User: Which surface does this 70-residue minibinder cover on phosphoribosyl-AMP cyclohydrolase from Burkholderia lata?

Target: MNTETNALPAWLDKVRWDDNGLVPVIAQEASTNDVLMFAWMNREALAKTIETQRAVYYSRSRKRLWFKGEESGHVQHVHEVRLDCDEDVVLLKVEQVSGIACHTGRHSCFFQKFEGTVDNGDWVAVEPVLKDPEHIYK

Starting binder: GYMSPAKRERLIRKAMEIKRDFIEAFKKGTADKHEFLQEIMDLIIAAEKYEGEEELLELLYSIRDLIKNN

In silico complex, binder last:
Amino acid sequence: MNTETNALPAWLDKVRWDDNGLVPVIAQEASTNDVLMFAWMNREALAKTIETQRAVYYSRSRKRLWFKGEESGHVQHVHEVRLDCDEDVVLLKVEQVSGIACHTGRHSCFFQKFEGTVDNGDWVAVEPVLKDPEHIYK
Amino acid sequence: GYMSPAKRERLIRKAMEIKRDFIEAFKKGTADKHEFLQEIMDLIIAAEKYEGEEELLELLYSIRDLIKNN
Repeated sequence: MNTETNALPAWLDKVRWDDNGLVPVIAQEASTNDVLMFAWMNREALAKTIETQRAVYYSRSRKRLWFKGEESGHVQHVHEVRLDCDEDVVLLKVEQVSGIACHTGRHSCFFQKFEGTVDNGDWVAVEPVLKDPEHIYK
Repeated sequence: GYMSPAKRERLIRKAMEIKRDFIEAFKKGTADKHEFLQEIMDLIIAAEKYEGEEELLELLYSIRDLIKNN
């Protein structure tokens, strides 16, 4: 509603928000095109991401904005925001401070690779833990 | 270095909010552990940069373990 609107800009209406007012988001490392993580945004999260040039997601479990890395400083600096051809997925091209996007201490949350056949396969971790949250180093 | 008292209080408040929100979401069957683990690990990494925060880190790790084990 452009004539009475107050907080959020009209370009947000281009996005095909789902029934819960959310859009799926892929975060990709700008320098390598590595996919880092998958998350969700609502209108406020996307607007804040553009405003701050840092990734801001929406936590479905907490029902609030999630400012990725704000306390650790391991933020995702946004280089580009893209909308897919059907306008129902957002792609973020980011610089991941620390190079670690995953709570497991790995570069990417997509670290498990399927190996084998449909009848005889399994998921295998293929990315290293770069910062071990569980281990005391000697 | 040493963490300011104001920052310690802010991290404790955030940690307790994460714990409260996790317990509530868990009871409803709506908890996304990935999101909660991301947020608690952000606090742990922030606190690890400071000296003398063993008590705060103990609190933070206890919350992470609550999330991981449920």

Advisor: It covers a patch made mostly of loops, taking in the target's Ser59 to His74, His103 and the stretch around Pro133. The binder's second helix makes most of the contacts. All structures and effects here come from computation, not experiment. Each mutant is compared with the parent, the best design so far.

User: What do Asp42Gly and Ala46Lys do? In helix 2, Asp42 hydrogen-bonds to target Glu71 and Ser72, and Ala46 touches Glu71.

Advisor: Predicted affinity falls sharply. Lys46 forms a salt bridge with Glu71, but glycine loses the hydrogen bonds and may loosen the helix, which probably outweighs that gain.

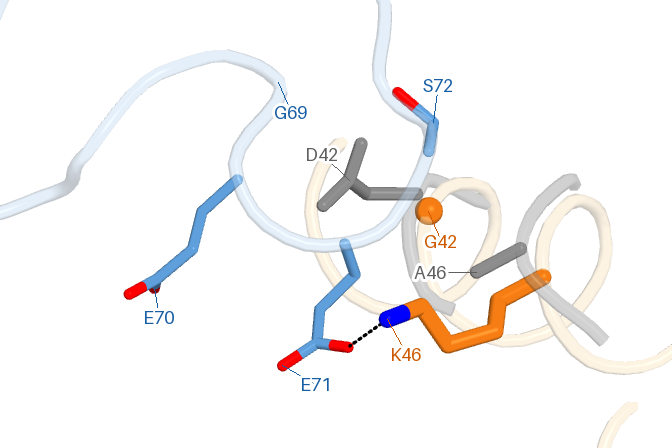
Asp42Gly and Ala46Lys by target Glu71 and Ser72, with old side chains gray, new ones orange and target residues blue. Dashes in these pictures mark polar contacts in a single prediction; the discussion ignores those that don't recur across predictions.

User: And Gln38Met with Lys68His? Gln38, in helix 2, lies against target Trp66 and His103 and hydrogen-bonds to target Lys68 and Ala101. The binder's own Lys68, in helix 3, pairs with target Glu134.

Advisor: The pair is predicted to be neutral. Met38 adds contact with target Met37 and Cys102, perhaps offsetting the lost hydrogen bonds and salt bridge.

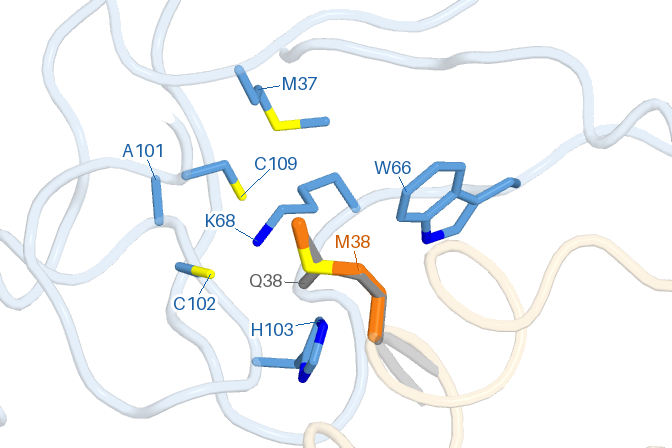
Gln38Met among target Met37, Trp66 and His103.

User: What about Gln38Met with Glu39Met? Glu39 touches target Trp66 and forms a salt bridge with target Arg62.

Advisor: Predicted affinity rises slightly, making this the parent. Met39 keeps both neighbours without the charge, and Met38 again reaches target Met37. Added nonpolar contact around Trp66 may explain the gain.

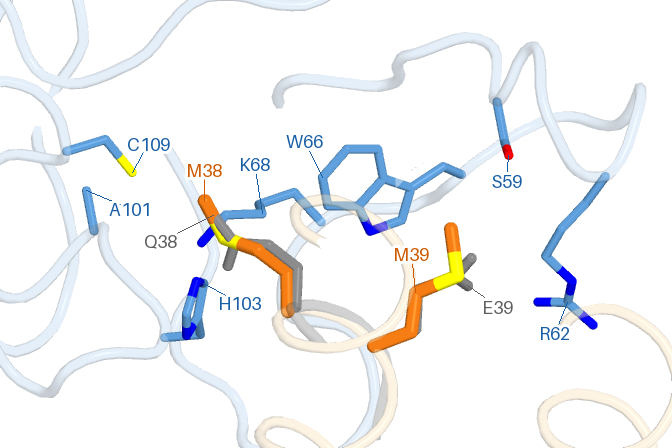
Gln38Met and Glu39Met near target Arg62, Trp66 and His103.

User: How do Glu35Leu and Arg64Tyr fare? Glu35, in helix 2, hydrogen-bonds to target Ser59, while binder Arg64, in helix 3, bonds with target Pro133 and Glu134.

Advisor: They are predicted to be strongly deleterious. Tyr64 switches to target His103 and Tyr137. Leu35 touches target Trp66 but cannot hydrogen-bond to Ser59, a plausible cost beside this polar loop.

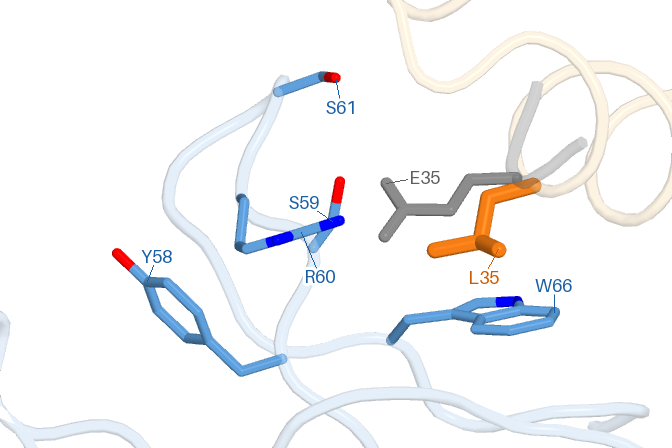
Glu35Leu beside target Ser59, Ser61 and Trp66.

User: And Met16Leu with Glu48Gln? Met16, in helix 1, has no lasting target contact; Glu48, in helix 2, pairs with target Lys131 and touches Ile136.

Advisor: Predicted affinity hardly moves. Gln48 keeps the Ile136 contact and loses the salt bridge, which therefore seems dispensable.

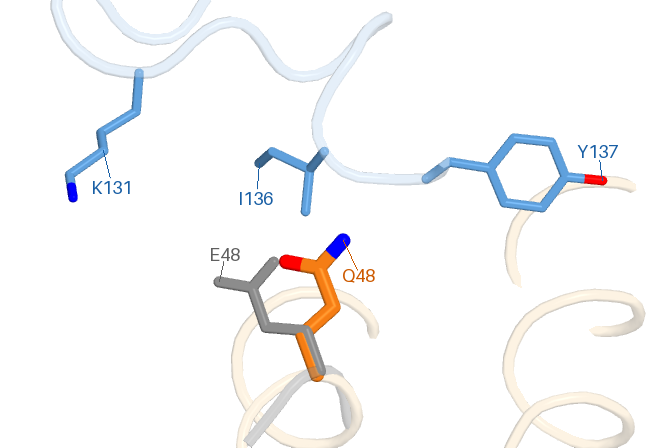
Glu48Gln near target Lys131 and Ile136.

User: Suppose the reversions Met38Gln and Met39Glu join Met41Gln? The first two methionines flank target Trp66, and Met41 rests on target His103 and Pro133.

Advisor: Predicted affinity decreases. The original polar bonds at 38 and 39 return, and Gln41 keeps the same neighbours. The reversions undo only a slight gain, so position 41 may prefer a nonpolar side chain.

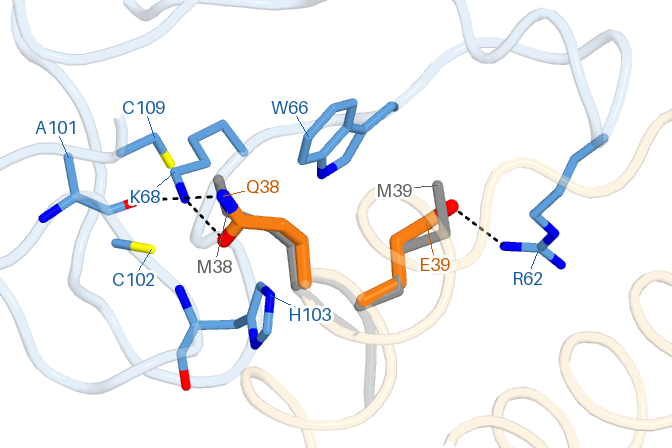
Met38Gln and Met39Glu by target Arg62, Trp66 and His103.

User: What of Asp32Leu and Arg64Ile? The backbone of Asp32, in a binder loop, bonds to target Ser61; Arg64 holds target Pro133 and Glu134.

Advisor: The prediction is neutral. Leu32 keeps the backbone bond, which needs no particular side chain, and touches target Arg60. Ile64 loses contact, suggesting that the arginine contributes little.

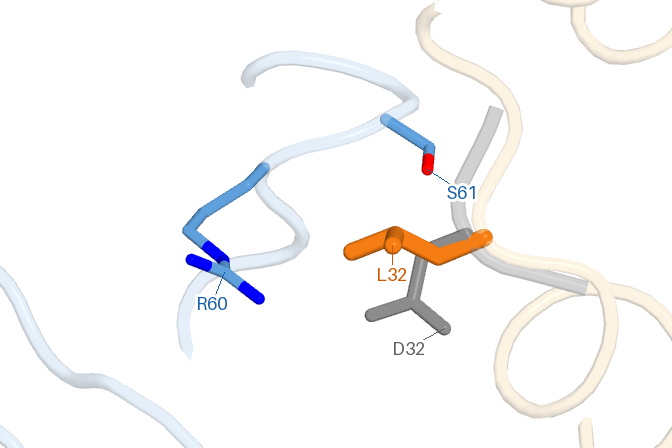
Asp32Leu beside target Arg60 and Ser61.

User: And Lys14His, Leu43Arg and Arg64Tyr? Lys14, in helix 1, pairs with target Glu70 and Glu71, Leu43 touches Glu71, and Arg64 pairs with target Glu134.

Advisor: Predicted affinity holds steady. Arg43 takes over the salt bridges of Lys14, probably compensating. Tyr64 again meets target His103 and Tyr137, and its tolerance here points to Glu35Leu as the cause of the earlier drop.

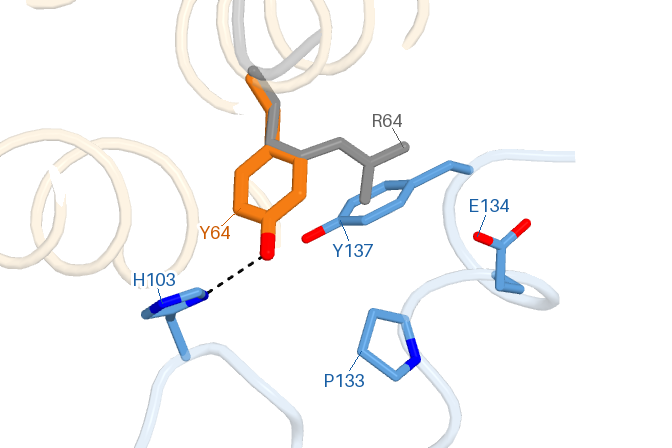
Arg64Tyr among target His103, Glu134 and Tyr137.

User: What happens with Met38Gln, Met39Tyr and Asp42Asn? Both methionines contact target Trp66, and Asp42 bonds to the backbone of target Glu71 and Ser72.

Advisor: Predicted affinity decreases steeply. Tyr39 bonds to target Ser59, the binder loop releases target Ser61, and Asn42 loses the Glu71 bond. Both mutants lacking Asp42 fare badly, suggesting that this site favors a carboxylate, though the bulky tyrosine may share the blame.

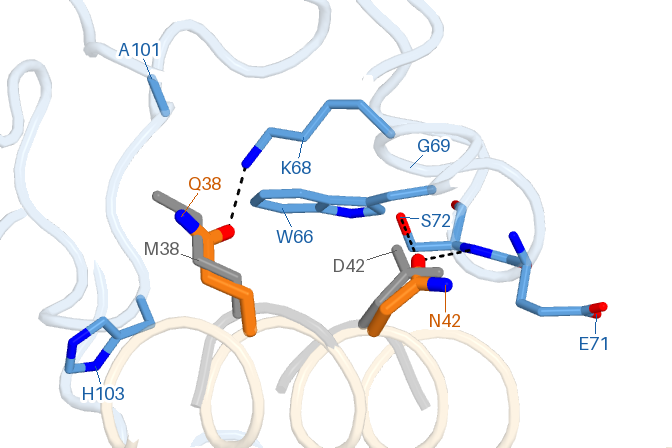
Met38Gln and Asp42Asn near target Trp66, Glu71 and Ser72.

User: How about His34Phe, Leu37Gly and Met38Gln? These helix 2 residues touch target Cys109, His103 and Trp66, respectively.

Advisor: Together they are predicted to be neutral. Phe34 reaches target Met37 and Trp66, while Gly37 only grazes His103, so a gain and a loss may cancel.

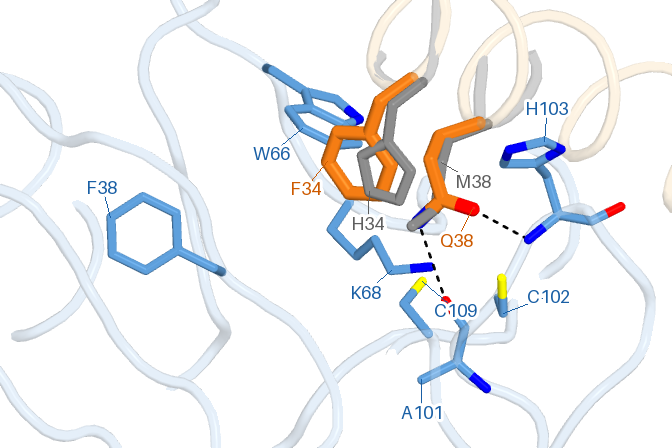
Met38Gln and His34Phe by target Trp66, His103 and Cys109.

User: And Met38Phe with Tyr61Ile? Met38 sits by target Trp66 and His103, and Tyr61, in helix 3, leans on target Tyr137.

Advisor: Predicted affinity falls slightly. The new ring reaches target Cys109 as binder His34 loses it, and Ile61 scarcely meets Tyr137. Crowding or the lost aromatic contact could be responsible.

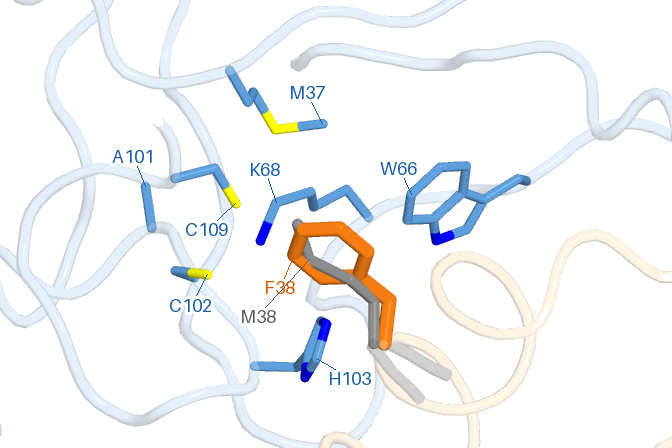
Met38Phe among target Trp66, His103 and Cys109.

User: What do Leu37Gln, Met38Asn and Arg64Ser do? Leu37 and Met38 touch target His103, and Arg64 bonds with target Pro133 and Glu134.

Advisor: This mutant is predicted to be deleterious. Gln37 still touches His103, Ser64 loses contact, and Asn38 misses target Met37, Ala101 and Cys102. Since other mutants tolerate losing Arg64, poorer packing at 37 and 38 is the likelier cause.

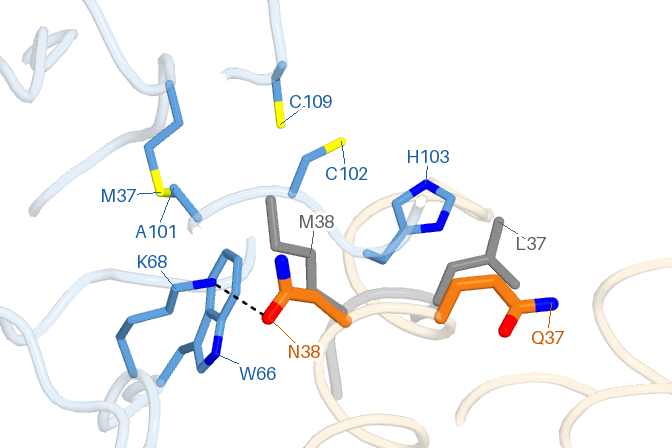
Met38Asn and Leu37Gln near target Trp66 and His103.

User: And Met38Gln, Ile45Trp and Lys49Glu? Met38 adjoins target Trp66. Further along helix 2, Ile45 touches target Ser72 and His74, and Lys49 bonds to the Ser72 backbone.

Advisor: Predicted affinity increases, and this becomes the parent. Trp45 spreads across target His74, Ile100, His103, Gly105 and Lys131. Gln38 bonds to the backbone of target Ala101 and His103, while Glu49 has no stable partner. The broad tryptophan ring is a likely contributor, though no mutant isolates it.

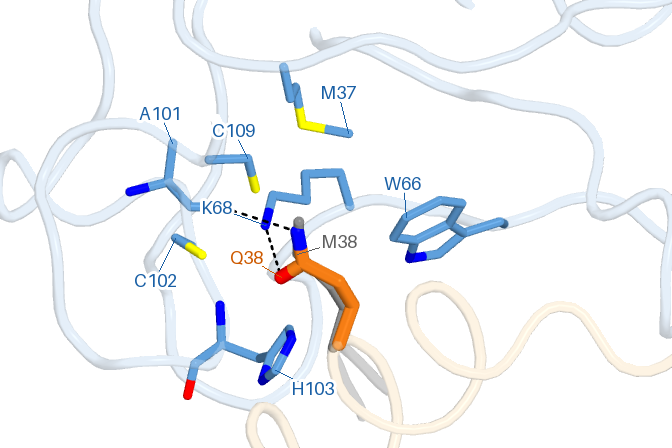
Met38Gln beside target Trp66, Ala101 and His103.

User: What about Met39Glu, Glu54Asp and Leu57Lys? Met39 lies against target Arg62 and Trp66. In helix 3, Glu54 has no steady contact and Leu57 brushes target His135.

Advisor: Predicted affinity falls. Glu39 regains its Arg62 salt bridge and the other two reach target Tyr137, but binder Glu35 and Gln38 each lose a hydrogen bond, which may matter more.

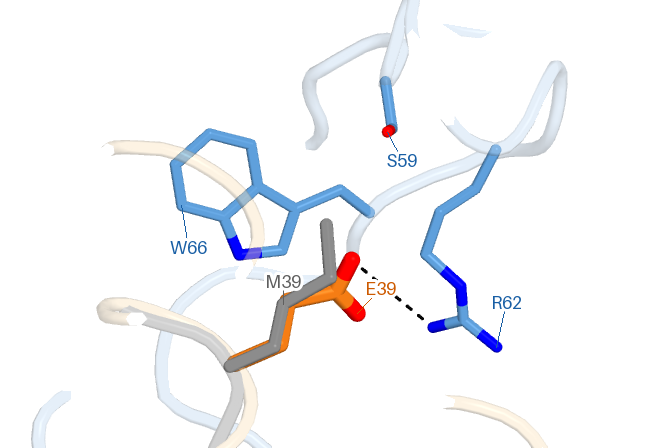
Met39Glu by target Arg62 and Trp66.

User: And Met39Glu with Gln38Met? Both old residues touch target Trp66, and Gln38 bonds to target Lys68, Ala101 and His103.

Advisor: Predicted affinity is essentially unchanged. Met38 trades hydrogen bonds for contact with target Met37, and Glu39 pairs with target Arg62. Any preference for methionine at 39 thus seems modest and dependent on its neighbours.

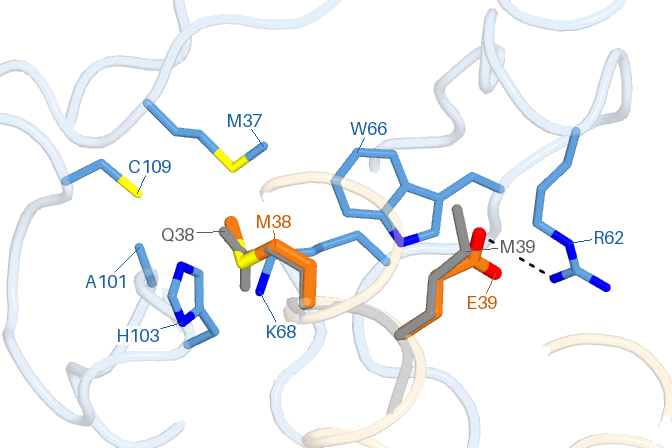
Gln38Met and Met39Glu near target Met37, Arg62 and Trp66.

User: How do Ala46His and Tyr61His fare? Ala46 touches target Glu71; Tyr61 now bonds to target Pro133 and lies along Glu134 and His135.

Advisor: They are predicted to be neutral. His46 gains a bond to the Glu71 backbone, possibly balancing the near loss of contact at binder position 61.

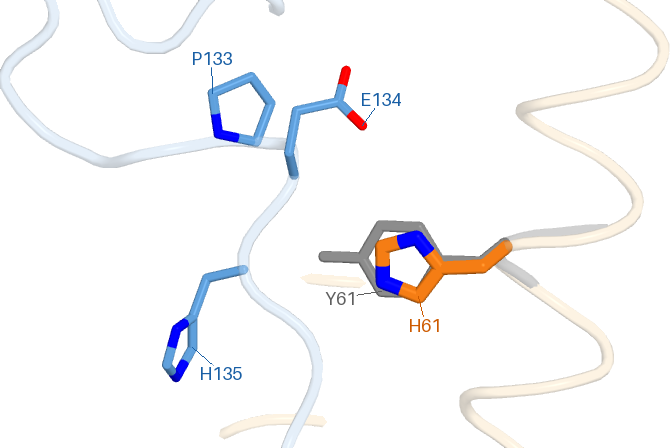
Tyr61His beside target Pro133, Glu134 and His135.

User: What of His34Phe with Glu48Arg? In this parent, His34 only grazes target His103, as Glu48 does target Lys131.

Advisor: The pair is predicted to be slightly beneficial and becomes the parent. Phe34 nestles against target Met37, Trp66, His103 and Cys109, a largely nonpolar patch that plausibly suits it. Arg48 bonds to the backbone of target Asp132, and binder Glu49 pairs with Lys131, so either mutation may help.

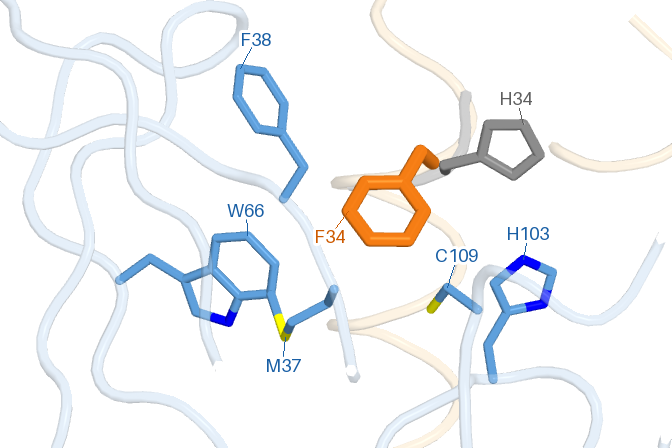
His34Phe among target Met37, Trp66, His103 and Cys109.

User: And Gln38Ile with Ala46Gln? Gln38 bonds to the backbone of target Ala101 and His103, and Ala46 touches target Glu71.

Advisor: Predicted affinity decreases. Gln46 bonds to the Glu71 backbone, but Ile38 forfeits the glutamine's bonds, and binder Phe34 loses target Trp66 and His103. The branched isoleucine probably fits poorly.

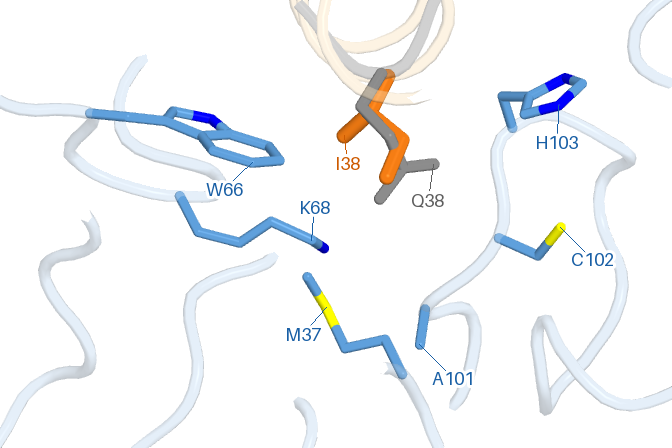
Gln38Ile near target Trp66, Ala101 and His103.

User: Which design is best overall, and what does this target want?

Advisor: The best carries His34Phe, Glu39Met, Ile45Trp, Glu48Arg and Lys49Glu, with predicted affinity far above the start and a confidently modelled interface.

Final binder: GYMSPAKRERLIRKAMEIKRDFIEAFKKGTADKFEFLQMIMDLIWAAREYEGEEELLELLYSIRDLIKNN

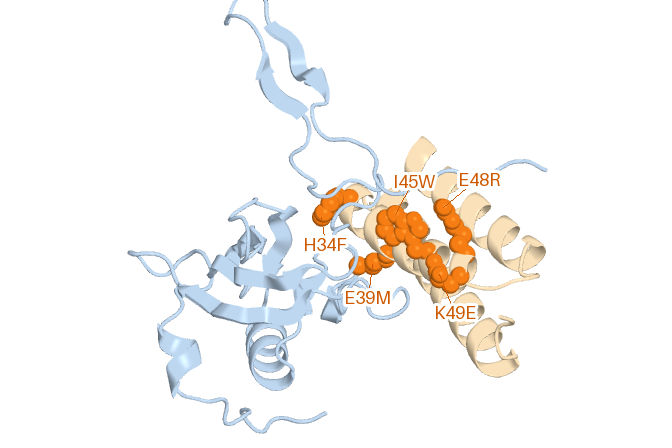
The final complex, with the target pale blue, the binder pale orange and side chains that differ from the start as orange spheres.

The predictions favor two carboxylates on binder helix 2: Glu35 for the target's Ser59 to Ser61, and Asp42 for its Glu71 and Ser72. Around them they favor aromatic rings at 34 and 45, methionine at 41 and, less firmly, at 39, and a long, flexible glutamine or methionine at 38. Binder positions 16, 32 and 64 appear tolerant.

Because the mutations come in groups, these preferences are inferences. The predictions argue against replacing either carboxylate, placing a short, branched or aromatic residue at 38, or giving up close packing and hydrogen bonds for an extra salt bridge.